The target was an archaeal SCP2 domain-containing protein.

Target sequence: MNLKNFLITLMSISLSEKSKKYVEKNKISKLFIDIKFFEETCTQIYEPFISIITNNDLKNWEKNEKVSMKNLTLYISDSFLKIFGKLDEYQLEIGGFLKKILILTNVEPIIKNICKTN

Starting nanobody, numbered sequentially along the chain: QVQLQESGGGLVQPGGSLRLSCAASGSSFSLMSFGWYRQPPGKQREWVATILRFGRTDYADSVKGRFAISRDNAKNTVYLQMNDLKPEDTAVYYCNAFVGGQNSWGQGTQVTVSS

The two are predicted to dock like this:
């Protein structure tokens, strides 16, 4: 087997030490990666957004693309895949303003200015 | 929780310069993206500039070449350097921060460009 071709097909999840502890302490096994849209004046922002799946009804998630590691599965929304594509790695960190939340750190938001002439 | 404090506003003559600061208290500054917005007297708030988590910037056409947004992750501060100021730059300037589907606004700092 060619090692170069094998490495190209790998997809992974990377947790910071803080995010690993957070996931373990809160017994999180399933996450959903989606997009939040917001708009201010002429600026439109498409930002990755992670939520915790607490409902075990797998029918809601069975058609979604997924990436797994031991004890954690990420389900990826069709909207995220359309805008950002598949990632080789999903890097997670703990951050946020009021509440600690999981943040996808290796992707930047997409910003569009709809009032620009160019 | 994160609070944003703008500073550096004031009265300046046309052609002058000011540097605005936006200090972010709390955690996760390096994960955040920031924007500057301004509200001219009697008008709606308008976008000025954005700086993303990895340092990429973008500007409104009216300020491009005159304004520069930057960030200092060690000081948890975002800056707006404003050069060649004009009377139409008169406004209250607001800092905005966003991360993970959350956003927050500062209370604003007044900039007045007048002879």
């Amino acid at each position: 087997m060619n090692l170069k071709n094998f490495l190209i097909t790998l997809m992974s999840i990377s947790l910071s030490e803080k995010s690993k502890k957070y996931v373990e302490k809160n017994k999180i096994s399933k996450l959903f990666i989606d997009i939040k849209f917001f708009e201010e004046t002429c600026t439109q922002i498409y930002e990755p957004f992670i939520s915790i799946i607490t409902n075990n009804d797998l029918k809601n998630w069975e058609k979604n693309e997924k990436v797994s590691m031991k004890n954690l599965t990420l389900y990826i929304s069709d909207s995220f895949l359309k805008i950002f594509g598949k990632l080789d790695e999903y890097q997670l960190e703990i951050g946020g303003f009021l509440k600690k939340i999981l943040i996808l750190t290796n992707v930047e938001p997409i910003i569009k200015n709809i009032c620009k002439t160019n | 929780q994160v609070q944003l404090q703008e500073s550096g506003g004031g009265l300046v003559q046309p052609g002058g310069s000011l540097r605005l600061s936006c200090a972010a208290s709390g955690s996760s500054f390096s994960l955040m993206s920031f924007g500057w917005y301004r509200q001219p007297p009697g008008k709606q708030r308008e976008w000025v500039a954005t700086i993303l988590r990895f340092g990429r910037t973008d500007y409104a056409d009216s300020v491009k070449g005159r304004f520069a947004i930057s960030r200092d992750n060690a000081k948890n501060t975002v800056y707006l350097q404003m050069n060649d100021l004009k009377p139409e730059d008169t406004a209250v300037y607001y800092c905005n921060a966003f991360v993970g589907g959350q956003n927050s606004w500062g209370q604003g700092t007044q900039v007045t460009v007048s002879s």

All structures and binding effects described here came from computation, and none was measured.

The first mutant of the nanobody combined Asp58Tyr in CDR2 with Gly101Phe in CDR3. Asp58 had grazed target Lys116, and the Gly101 backbone had hydrogen-bonded to target Glu47. Predicted binding was weaker, so the starting design remained the current lead. Tyr58 reached target Ile111, while Phe101 kept the backbone bond and lay against target Lys36, Phe37, Phe38 and Glu47. Framework Arg45 lost its backbone bond to target Thr41, but the otherwise richer contacts did not explain the decline.

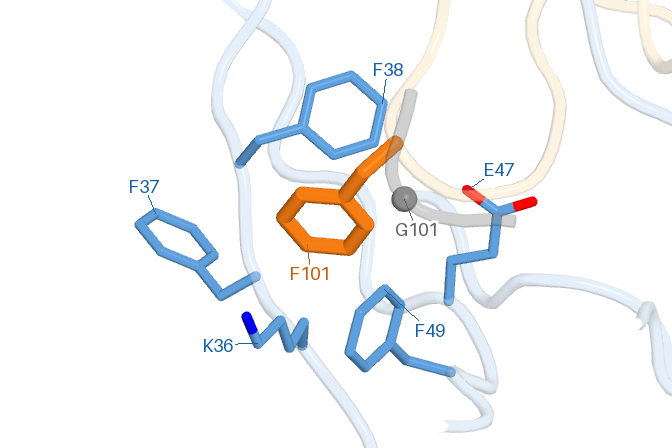
Gly101Phe is shown with target Lys36, Phe37, Phe38, Glu47 and Phe49, with the old side chain in gray, the new one in orange and target residues in blue. Throughout, dashed lines are the polar contacts of just the one model drawn; the text goes by what most predictions agree on, which may be fewer bonds.

Ser33Thr in CDR1 was paired with Ala97Val in CDR3. Ser33 had made marginal contact with target Pro109, and Ala97 had rested on target Phe97. The modelled interface was essentially unchanged, and neither substitution was kept. Thr33 only brushed target Pro109 and Ile111, and Val97 still met Phe97 of the target. Both sites apparently accepted a small branched side chain without profiting from it.

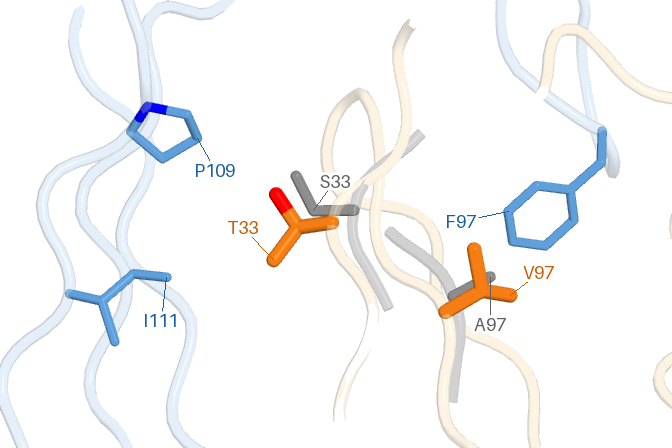
Ala97Val and Ser33Thr are shown with target Phe97, Pro109 and Ile111.

Ser28Asp and Leu31Ala both altered CDR1, where Ser28 had hydrogen-bonded to the backbone of target Gly96 and Leu31 had lain against target Glu93. By the model, this mutant was far less likely to bind. It could not be placed reliably on the target, so its contacts were unknown. Shortening Leu31 may have removed useful packing, although its effect could not be separated from that of the new charge.

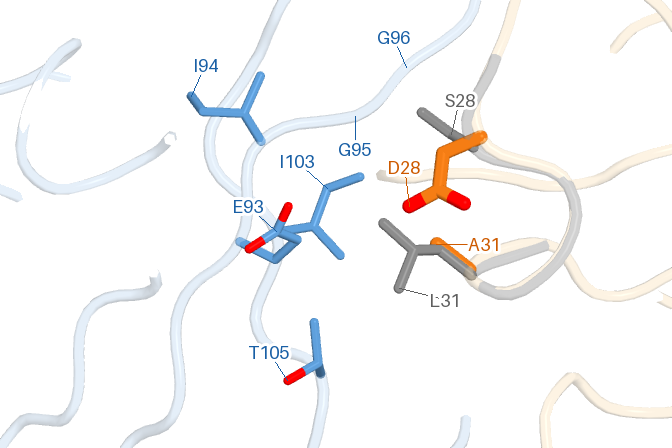
Leu31Ala and Ser28Asp are overlaid on the earlier design's pose, near target Glu93, Gly96 and Ile103.

The next mutant carried Met32Val in CDR1 and Asn103Gln in CDR3, at positions that had touched target Phe97 and Phe38, respectively. Predicted binding stayed about level, and the current lead was retained. Each new side chain kept its predecessor's aromatic partner. Nanobody Leu52 gained contact with target Pro109 while framework Trp105 lost target Glu40, and such small shifts may have offset one another.

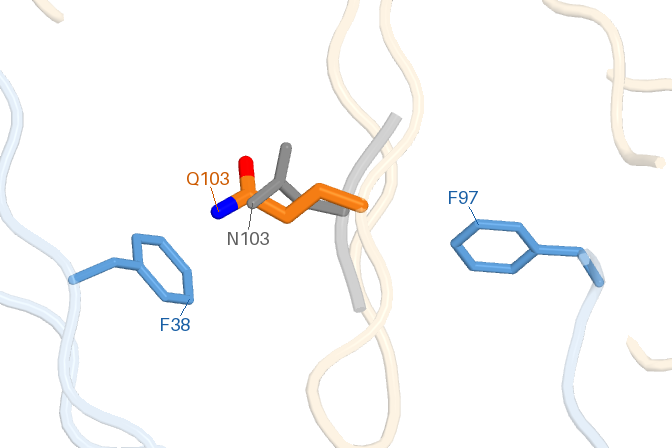
Asn103Gln is shown with target Phe38 and Phe97.

Phe98Leu and Val99Ser changed adjacent CDR3 residues. Phe98 had contacted target Ile45 and Pro109, and Val99 had contacted target Phe97 and Ile103. The modelled interface deteriorated. On the target, Leu98 retained only Ile45 and Ser99 only Phe97. A small polar serine is a poor partner for isoleucine, so lost hydrophobic contact at position 99 was a plausible cause, though not an isolated one.

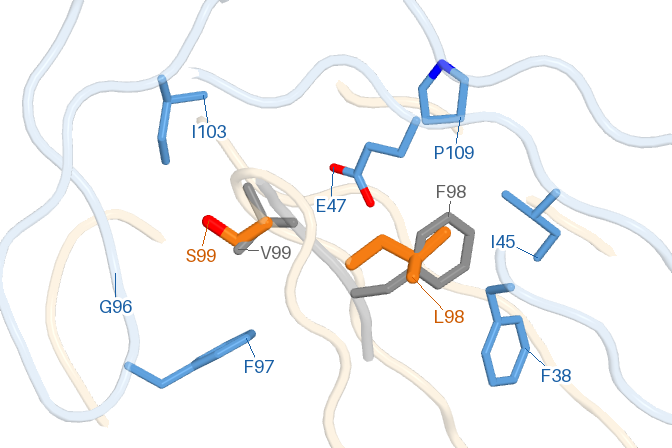
Phe98Leu and Val99Ser are shown with target residues including Ile45, Phe97, Ile103 and Pro109.

Leu52Pro in CDR2 was combined with Gly100Arg in CDR3. Leu52 had leaned on target Glu108, and the Gly100 backbone had bonded to target Glu47. Predicted binding was much weaker, and no dependable binding geometry emerged. Proline could have distorted CDR2, and arginine could have crowded a site where glycine let the backbone approach the target closely.

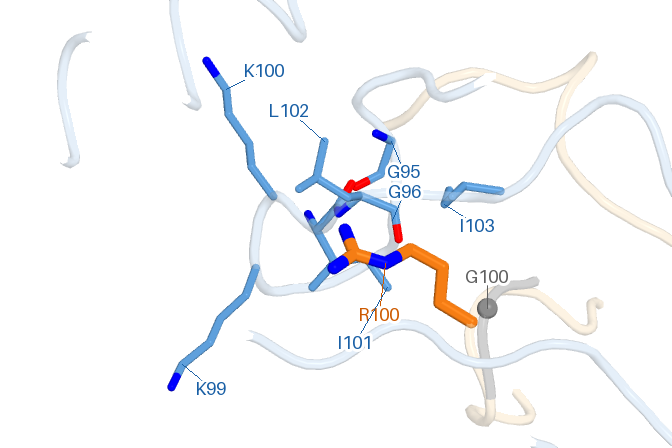
Gly100Arg is overlaid on the earlier design's pose, near target Lys99, Lys100, Ile101 and Ile103.

Leu52Lys and Asn103Asp introduced charges where the nanobody had touched target Glu108 and Phe38, respectively. The model rated this mutant much less likely to bind and left its position on the target uncertain. Although lysine might have paired with the glutamate, the result suggested that one or both sites preferred an uncharged side chain. Aspartate in particular would be costly to bury against an aromatic ring.

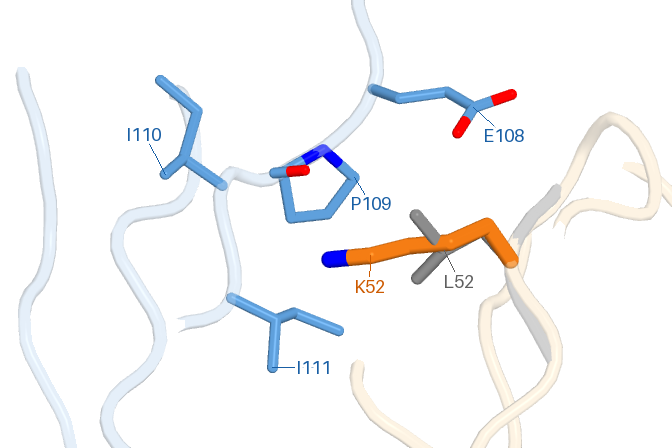
Leu52Lys is overlaid on the earlier design's pose, near target Glu108, Pro109, Ile110 and Ile111.

Arg53Tyr in CDR2 was tested with Gln102Val in CDR3. Arg53 had hydrogen-bonded to the target backbone at Leu104, Thr105 and Val107, while Gln102 had bonded to the backbone of target Phe97 and touched that residue and target Ile101. Predicted binding fell sharply, with no trustworthy complex to inspect. Tyrosine cannot reproduce arginine's spread of hydrogen-bond donors and the valine side chain has none, so either loss could have been responsible.

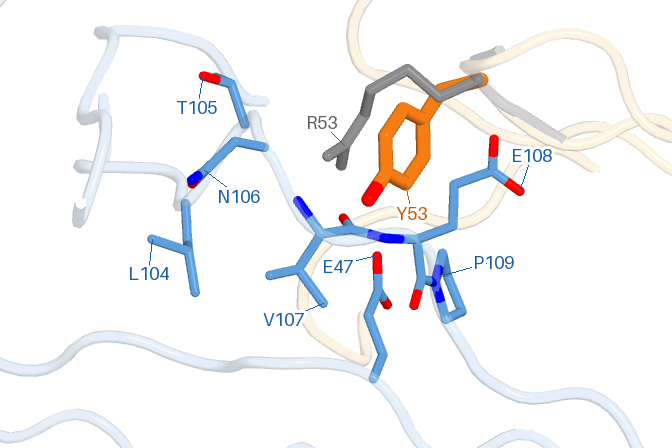
Arg53Tyr is overlaid on the earlier design's pose, near target Leu104, Thr105, Val107 and Glu108.

Phe98Leu and Asn103Gln were then brought together in CDR3, replacing residues that had contacted target Ile45 and Pro109, and target Phe38, respectively. This mutant was more likely to bind, by the model, and became the current lead. Leu98 lay against target Phe38 and Ile45, Gln103 stayed on Phe38, and nanobody Arg53 gained a backbone bond to target Glu108. The flexible leucine may have fitted this hydrophobic patch better when nanobody Val99 was preserved. Neither substitution had helped with its earlier partner, so credit belonged to the pair.

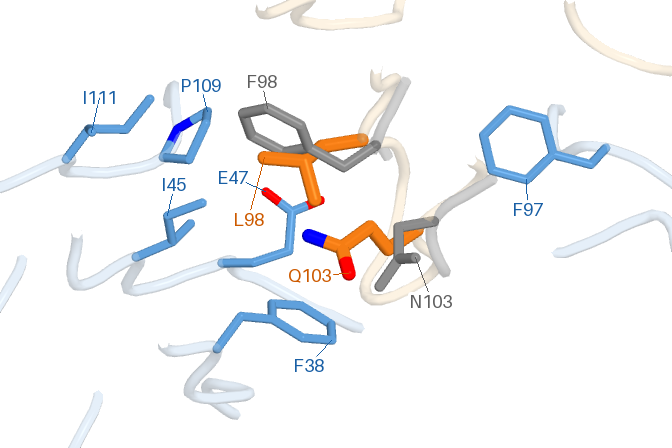
Phe98Leu and Asn103Gln are shown with target residues including Phe38, Ile45 and Pro109.

Leu98Ile and Val99Phe followed. Leu98 had contacted target Phe38 and Ile45, and Val99 had touched target Gly96, Phe97 and Ile103. Predicted binding weakened. Ile98 exchanged target Phe38 for Glu47, while Phe99 spread over target Gly95, Gly96, Ile101 and Ile103. Nanobody Met32, Ala97 and position 99 all lost contact with target Phe97. Side-chain shape, and not hydrophobicity alone, therefore seemed to matter in this part of CDR3.

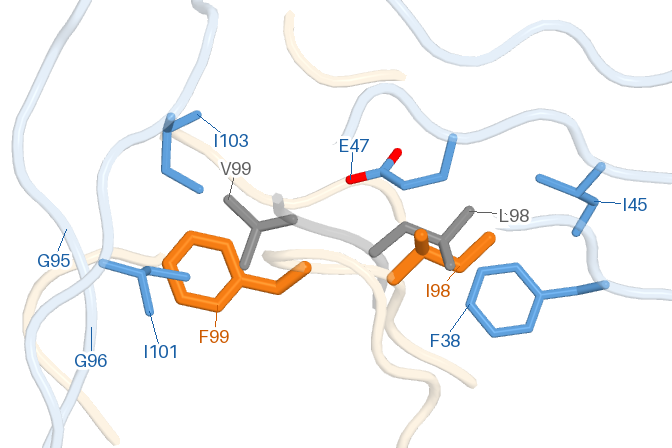
Val99Phe and Leu98Ile are shown with target residues including Ile45, Glu47, Ile101 and Ile103.

Ser28Asp in CDR1 was next paired with Leu52Phe in CDR2. Ser28 had touched target Gly95 and bonded to the Gly96 backbone, and Leu52 had rested on target Glu108 and Pro109. The modelled interface improved, and both substitutions entered the current lead. The new residues kept the same partners, while nanobody Leu31 gained target Ile103 and framework Trp47 gained target Ile111, although some other contacts were lost. An aromatic ring may have covered the proline more effectively. The tolerance of Asp28 here also made Leu31Ala the likelier cause of the earlier CDR1 decline.

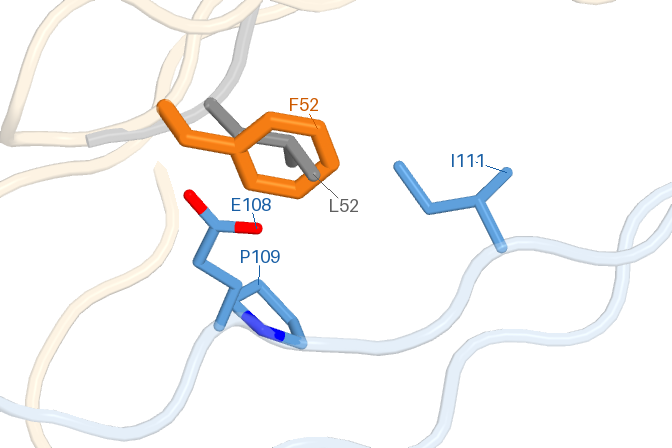
Leu52Phe is shown with target Glu108, Pro109 and Ile111.

Ser27Asn and Leu31His were introduced into CDR1. Ser27 had skimmed target Gly96 and Phe97, and Leu31 had lain against target Glu93 and Ile103. The mutant was far less likely to bind, according to the model. Asn27 grazed only target Gly96, whereas His31 hydrogen-bonded to target Glu93 and still touched Ile103. The new bond may not have repaid the loss of leucine's nonpolar surface, but the contacts did not account for so large a drop.

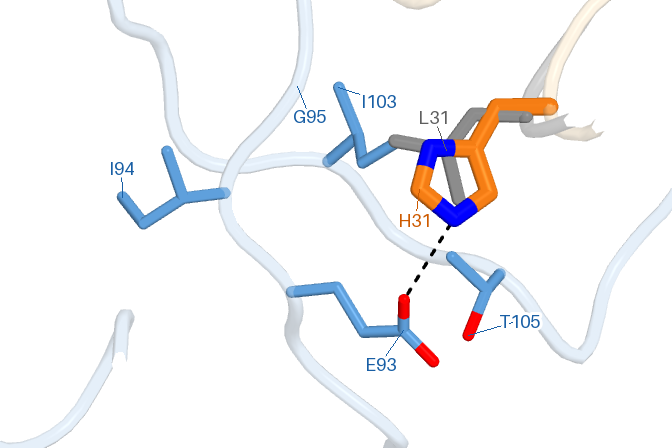
Leu31His is shown with target Glu93, Ile94, Gly95, Ile103 and Thr105.

Thr50Phe in CDR2 and Gly100Leu in CDR3 enlarged residues that had, respectively, touched target Ile111 and made a backbone bond to target Glu47. The modelled interface deteriorated severely. The nanobody shifted on the target, with Phe50 meeting target Ile45 and Ile111, and Leu100 meeting target Ile101 but losing the Glu47 bond. Nanobody Asp28 also lost its hold on target Gly95 and Gly96. The added bulk probably prevented the original fit.

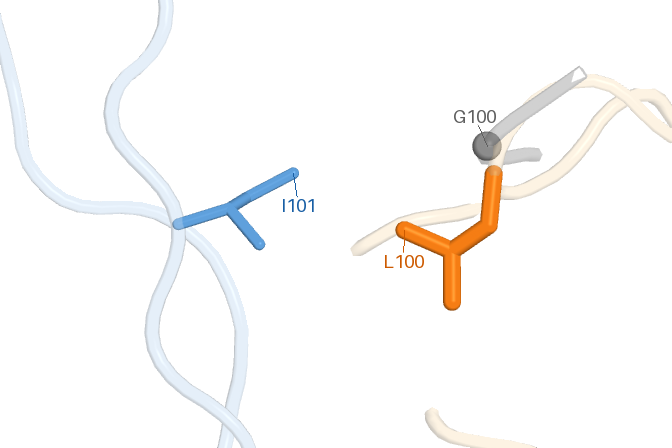
Gly100Leu is shown with target Ile101, with the old nanobody overlaid on the new pose.

Phe54Ser and Asp58Met both lay in CDR2. Phe54 had made only glancing contact with target Thr105, and Asp58 had no consistent partner. Predicted binding was stronger, and this mutant became the current lead. Ser54 hydrogen-bonded to target Glu108, and Met58 brushed target Ile111. Framework Tyr37 and Arg45 made contact with target Glu40, and Arg45 regained its backbone bond to target Thr41. Trading an underused ring for a hydroxyl beside a glutamate plausibly helped, although the two substitutions were not tested separately.

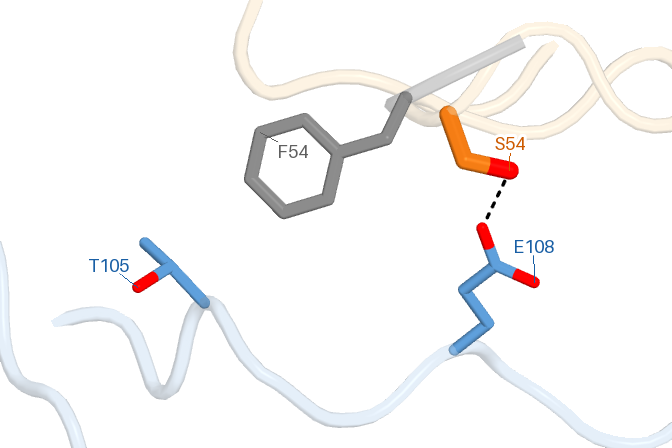
Phe54Ser is shown with target Thr105 and Glu108.

Thr50Glu was combined with Gly100Met. Thr50 had rested on target Ile111, and Gly100 had formed its backbone bond to target Glu47. By the model, binding became less likely. Both interactions survived, and Met100 added contacts with target Pro48, Ile50 and Ile103. However, nanobody Gly101 lost a backbone bond to target Pro48, and nanobody Leu98 left target Ile45. Methionine may have displaced CDR3, while glutamate placed an unfavorable charge against isoleucine.

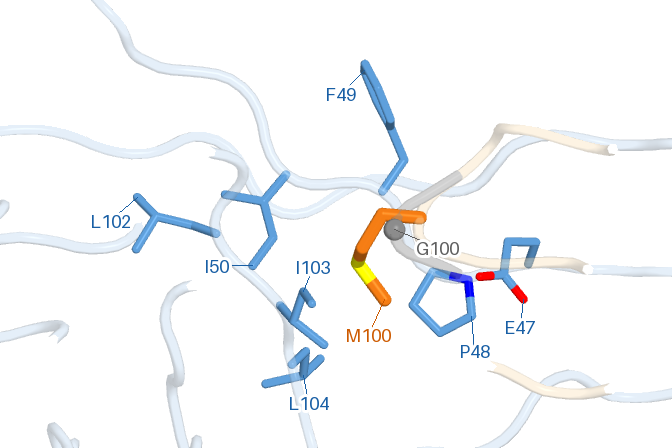
Gly100Met is shown with target residues including Glu47, Pro48, Ile50 and Ile103.

Leu31His was tested again, this time with Gln103Val. Leu31 had contacted target Glu93 and Ile103, and nanobody Gln103 had contacted target Phe38. Predicted binding was weaker. His31 again bonded to target Glu93 and Val103 stayed on target Phe38, but the backbone bond between nanobody Gly101 and target Pro48 disappeared. A decline in both histidine mutants suggested that position 31 was better served by leucine.

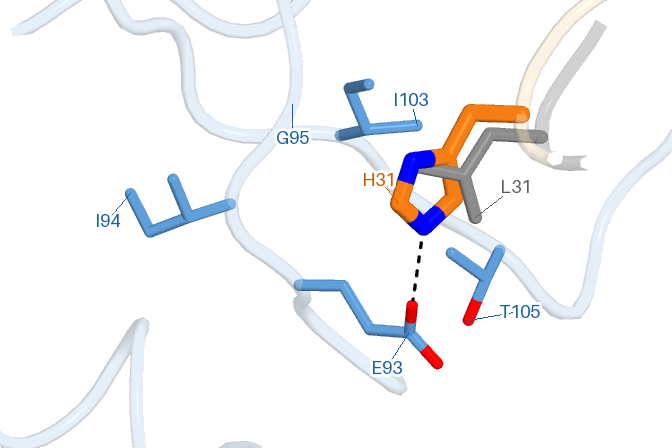
Leu31His is shown with target Glu93, Ile103 and neighboring residues.

Ser27Asn and Ser33Asn replaced CDR1 serines that had, respectively, bonded to the backbone of target Gly96 and touched target Pro109. The mutant was about as likely to bind as the current lead, by the model, and was not adopted. Asn27 merely grazed target Gly96 and Phe97, Asn33 kept target Pro109, and nanobody Gly101 lost its bond to target Pro48. Neither lost bond appeared essential, and the tolerance of Asn27 further implicated His31 in their earlier pairing.

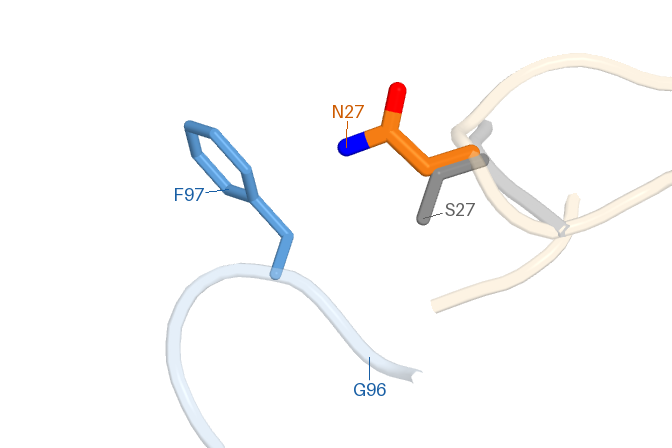
Ser27Asn is shown with target Gly96 and Phe97.

The reversion Phe52Leu was paired with Gly100Leu. Phe52 had covered target Glu108, Pro109 and Ile111, and the Gly100 backbone had bonded to target Glu47. Predicted binding was much weaker. Leu52 retained only target Glu108, and Leu100 again gave up the Glu47 bond while touching target Ile101. Nanobody Trp47 and Val99 lost target Ile111 and Ile103, respectively. Reduced CDR2 packing and crowding in CDR3 may both have contributed.

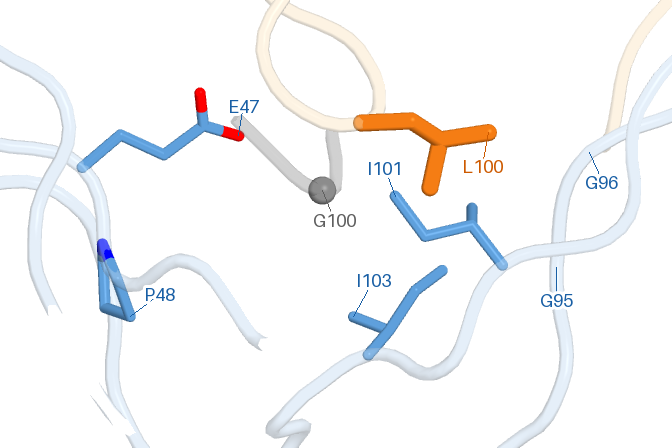
Gly100Leu is shown with target residues including Glu47, Pro48, Ile101 and Ile103.

Ser54Gly was combined with Leu98Asp. Ser54 had hydrogen-bonded to target Glu108, and Leu98 had nestled against target Phe38, Ile45 and Pro109. The modelled interface deteriorated markedly. Gly54 made only faint contact with target Glu108, and Asp98 lost the hydrophobic contacts and sat close to the like-charged target Glu47. A new salt bridge from nanobody Asp28 to target Lys100 evidently did not compensate for the lost bond, lost packing and probable repulsion.

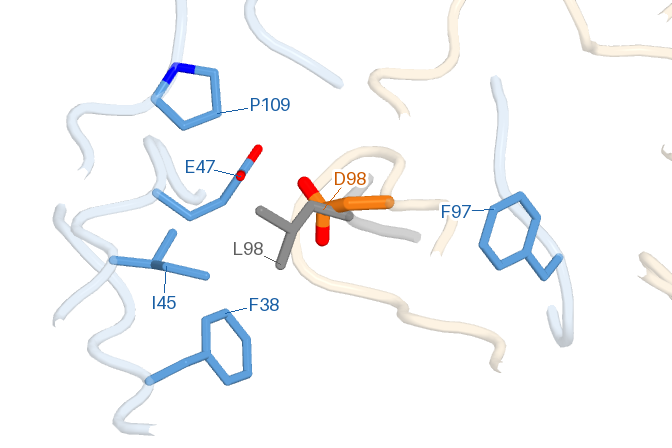
Leu98Asp is shown with target Phe38, Ile45, Glu47, Phe97 and Pro109.

The best design overall carried Ser28Asp, Leu52Phe, Phe54Ser, Asp58Met, Phe98Leu and Asn103Gln. By the model, it was far more likely to bind than the starting nanobody, and its interface was predicted with confidence.

Final sequence: QVQLQESGGGLVQPGGSLRLSCAASGSDFSLMSFGWYRQPPGKQREWVATIFRSGRTMYADSVKGRFAISRDNAKNTVYLQMNDLKPEDTAVYYCNALVGGQQSWGQGTQVTVSS

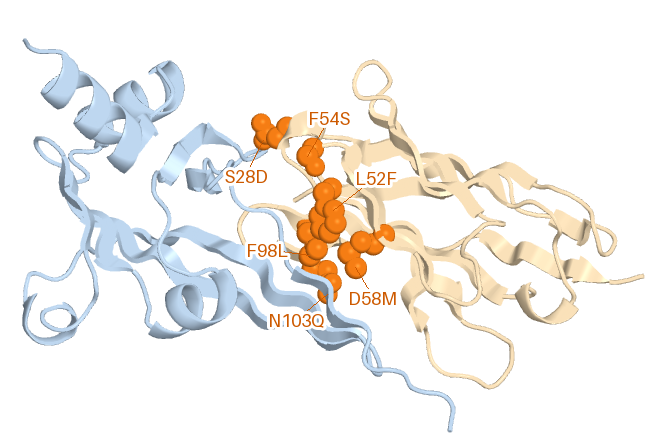
The final complex is shown with the target in pale blue, the nanobody in pale orange and side chains that differ from the start as orange spheres.

Because substitutions were always paired, preferences at individual positions remained inferences. In CDR3, the predictions favored Leu98 on the target's hydrophobic patch of Phe38, Ile45 and Pro109, a compact Val99 against target Ile103, and an uncharged residue such as Gln103 on target Phe38. They also favored glycines at positions 100 and 101, whose backbones bonded to target Glu47. In CDR2, the preferred arrangement placed a small Thr50 on target Ile111, aromatic Phe52 across target Glu108, Pro109 and Ile111, and Arg53 against the target backbone at Thr105 and Val107. Ser54 and Arg56 of the nanobody supplied a hydrogen bond and a salt bridge to target Glu108.

In CDR1, the predictions favored nonpolar Leu31 against target Glu93 and Ile103 and accepted Asp28 beside the target Gly96 backbone, while positions 27, 32 and 33 tolerated modest changes. The framework completed the interface, with Tyr37, Arg45 and Trp105 around target Glu40 and Trp47 on target Thr43, Ile111 and Asn113. The predictions disfavored any of the side chains tried at nanobody position 100, charges against hydrophobic target surfaces, an acid near target Glu47, and added contacts that came at the expense of the existing fit.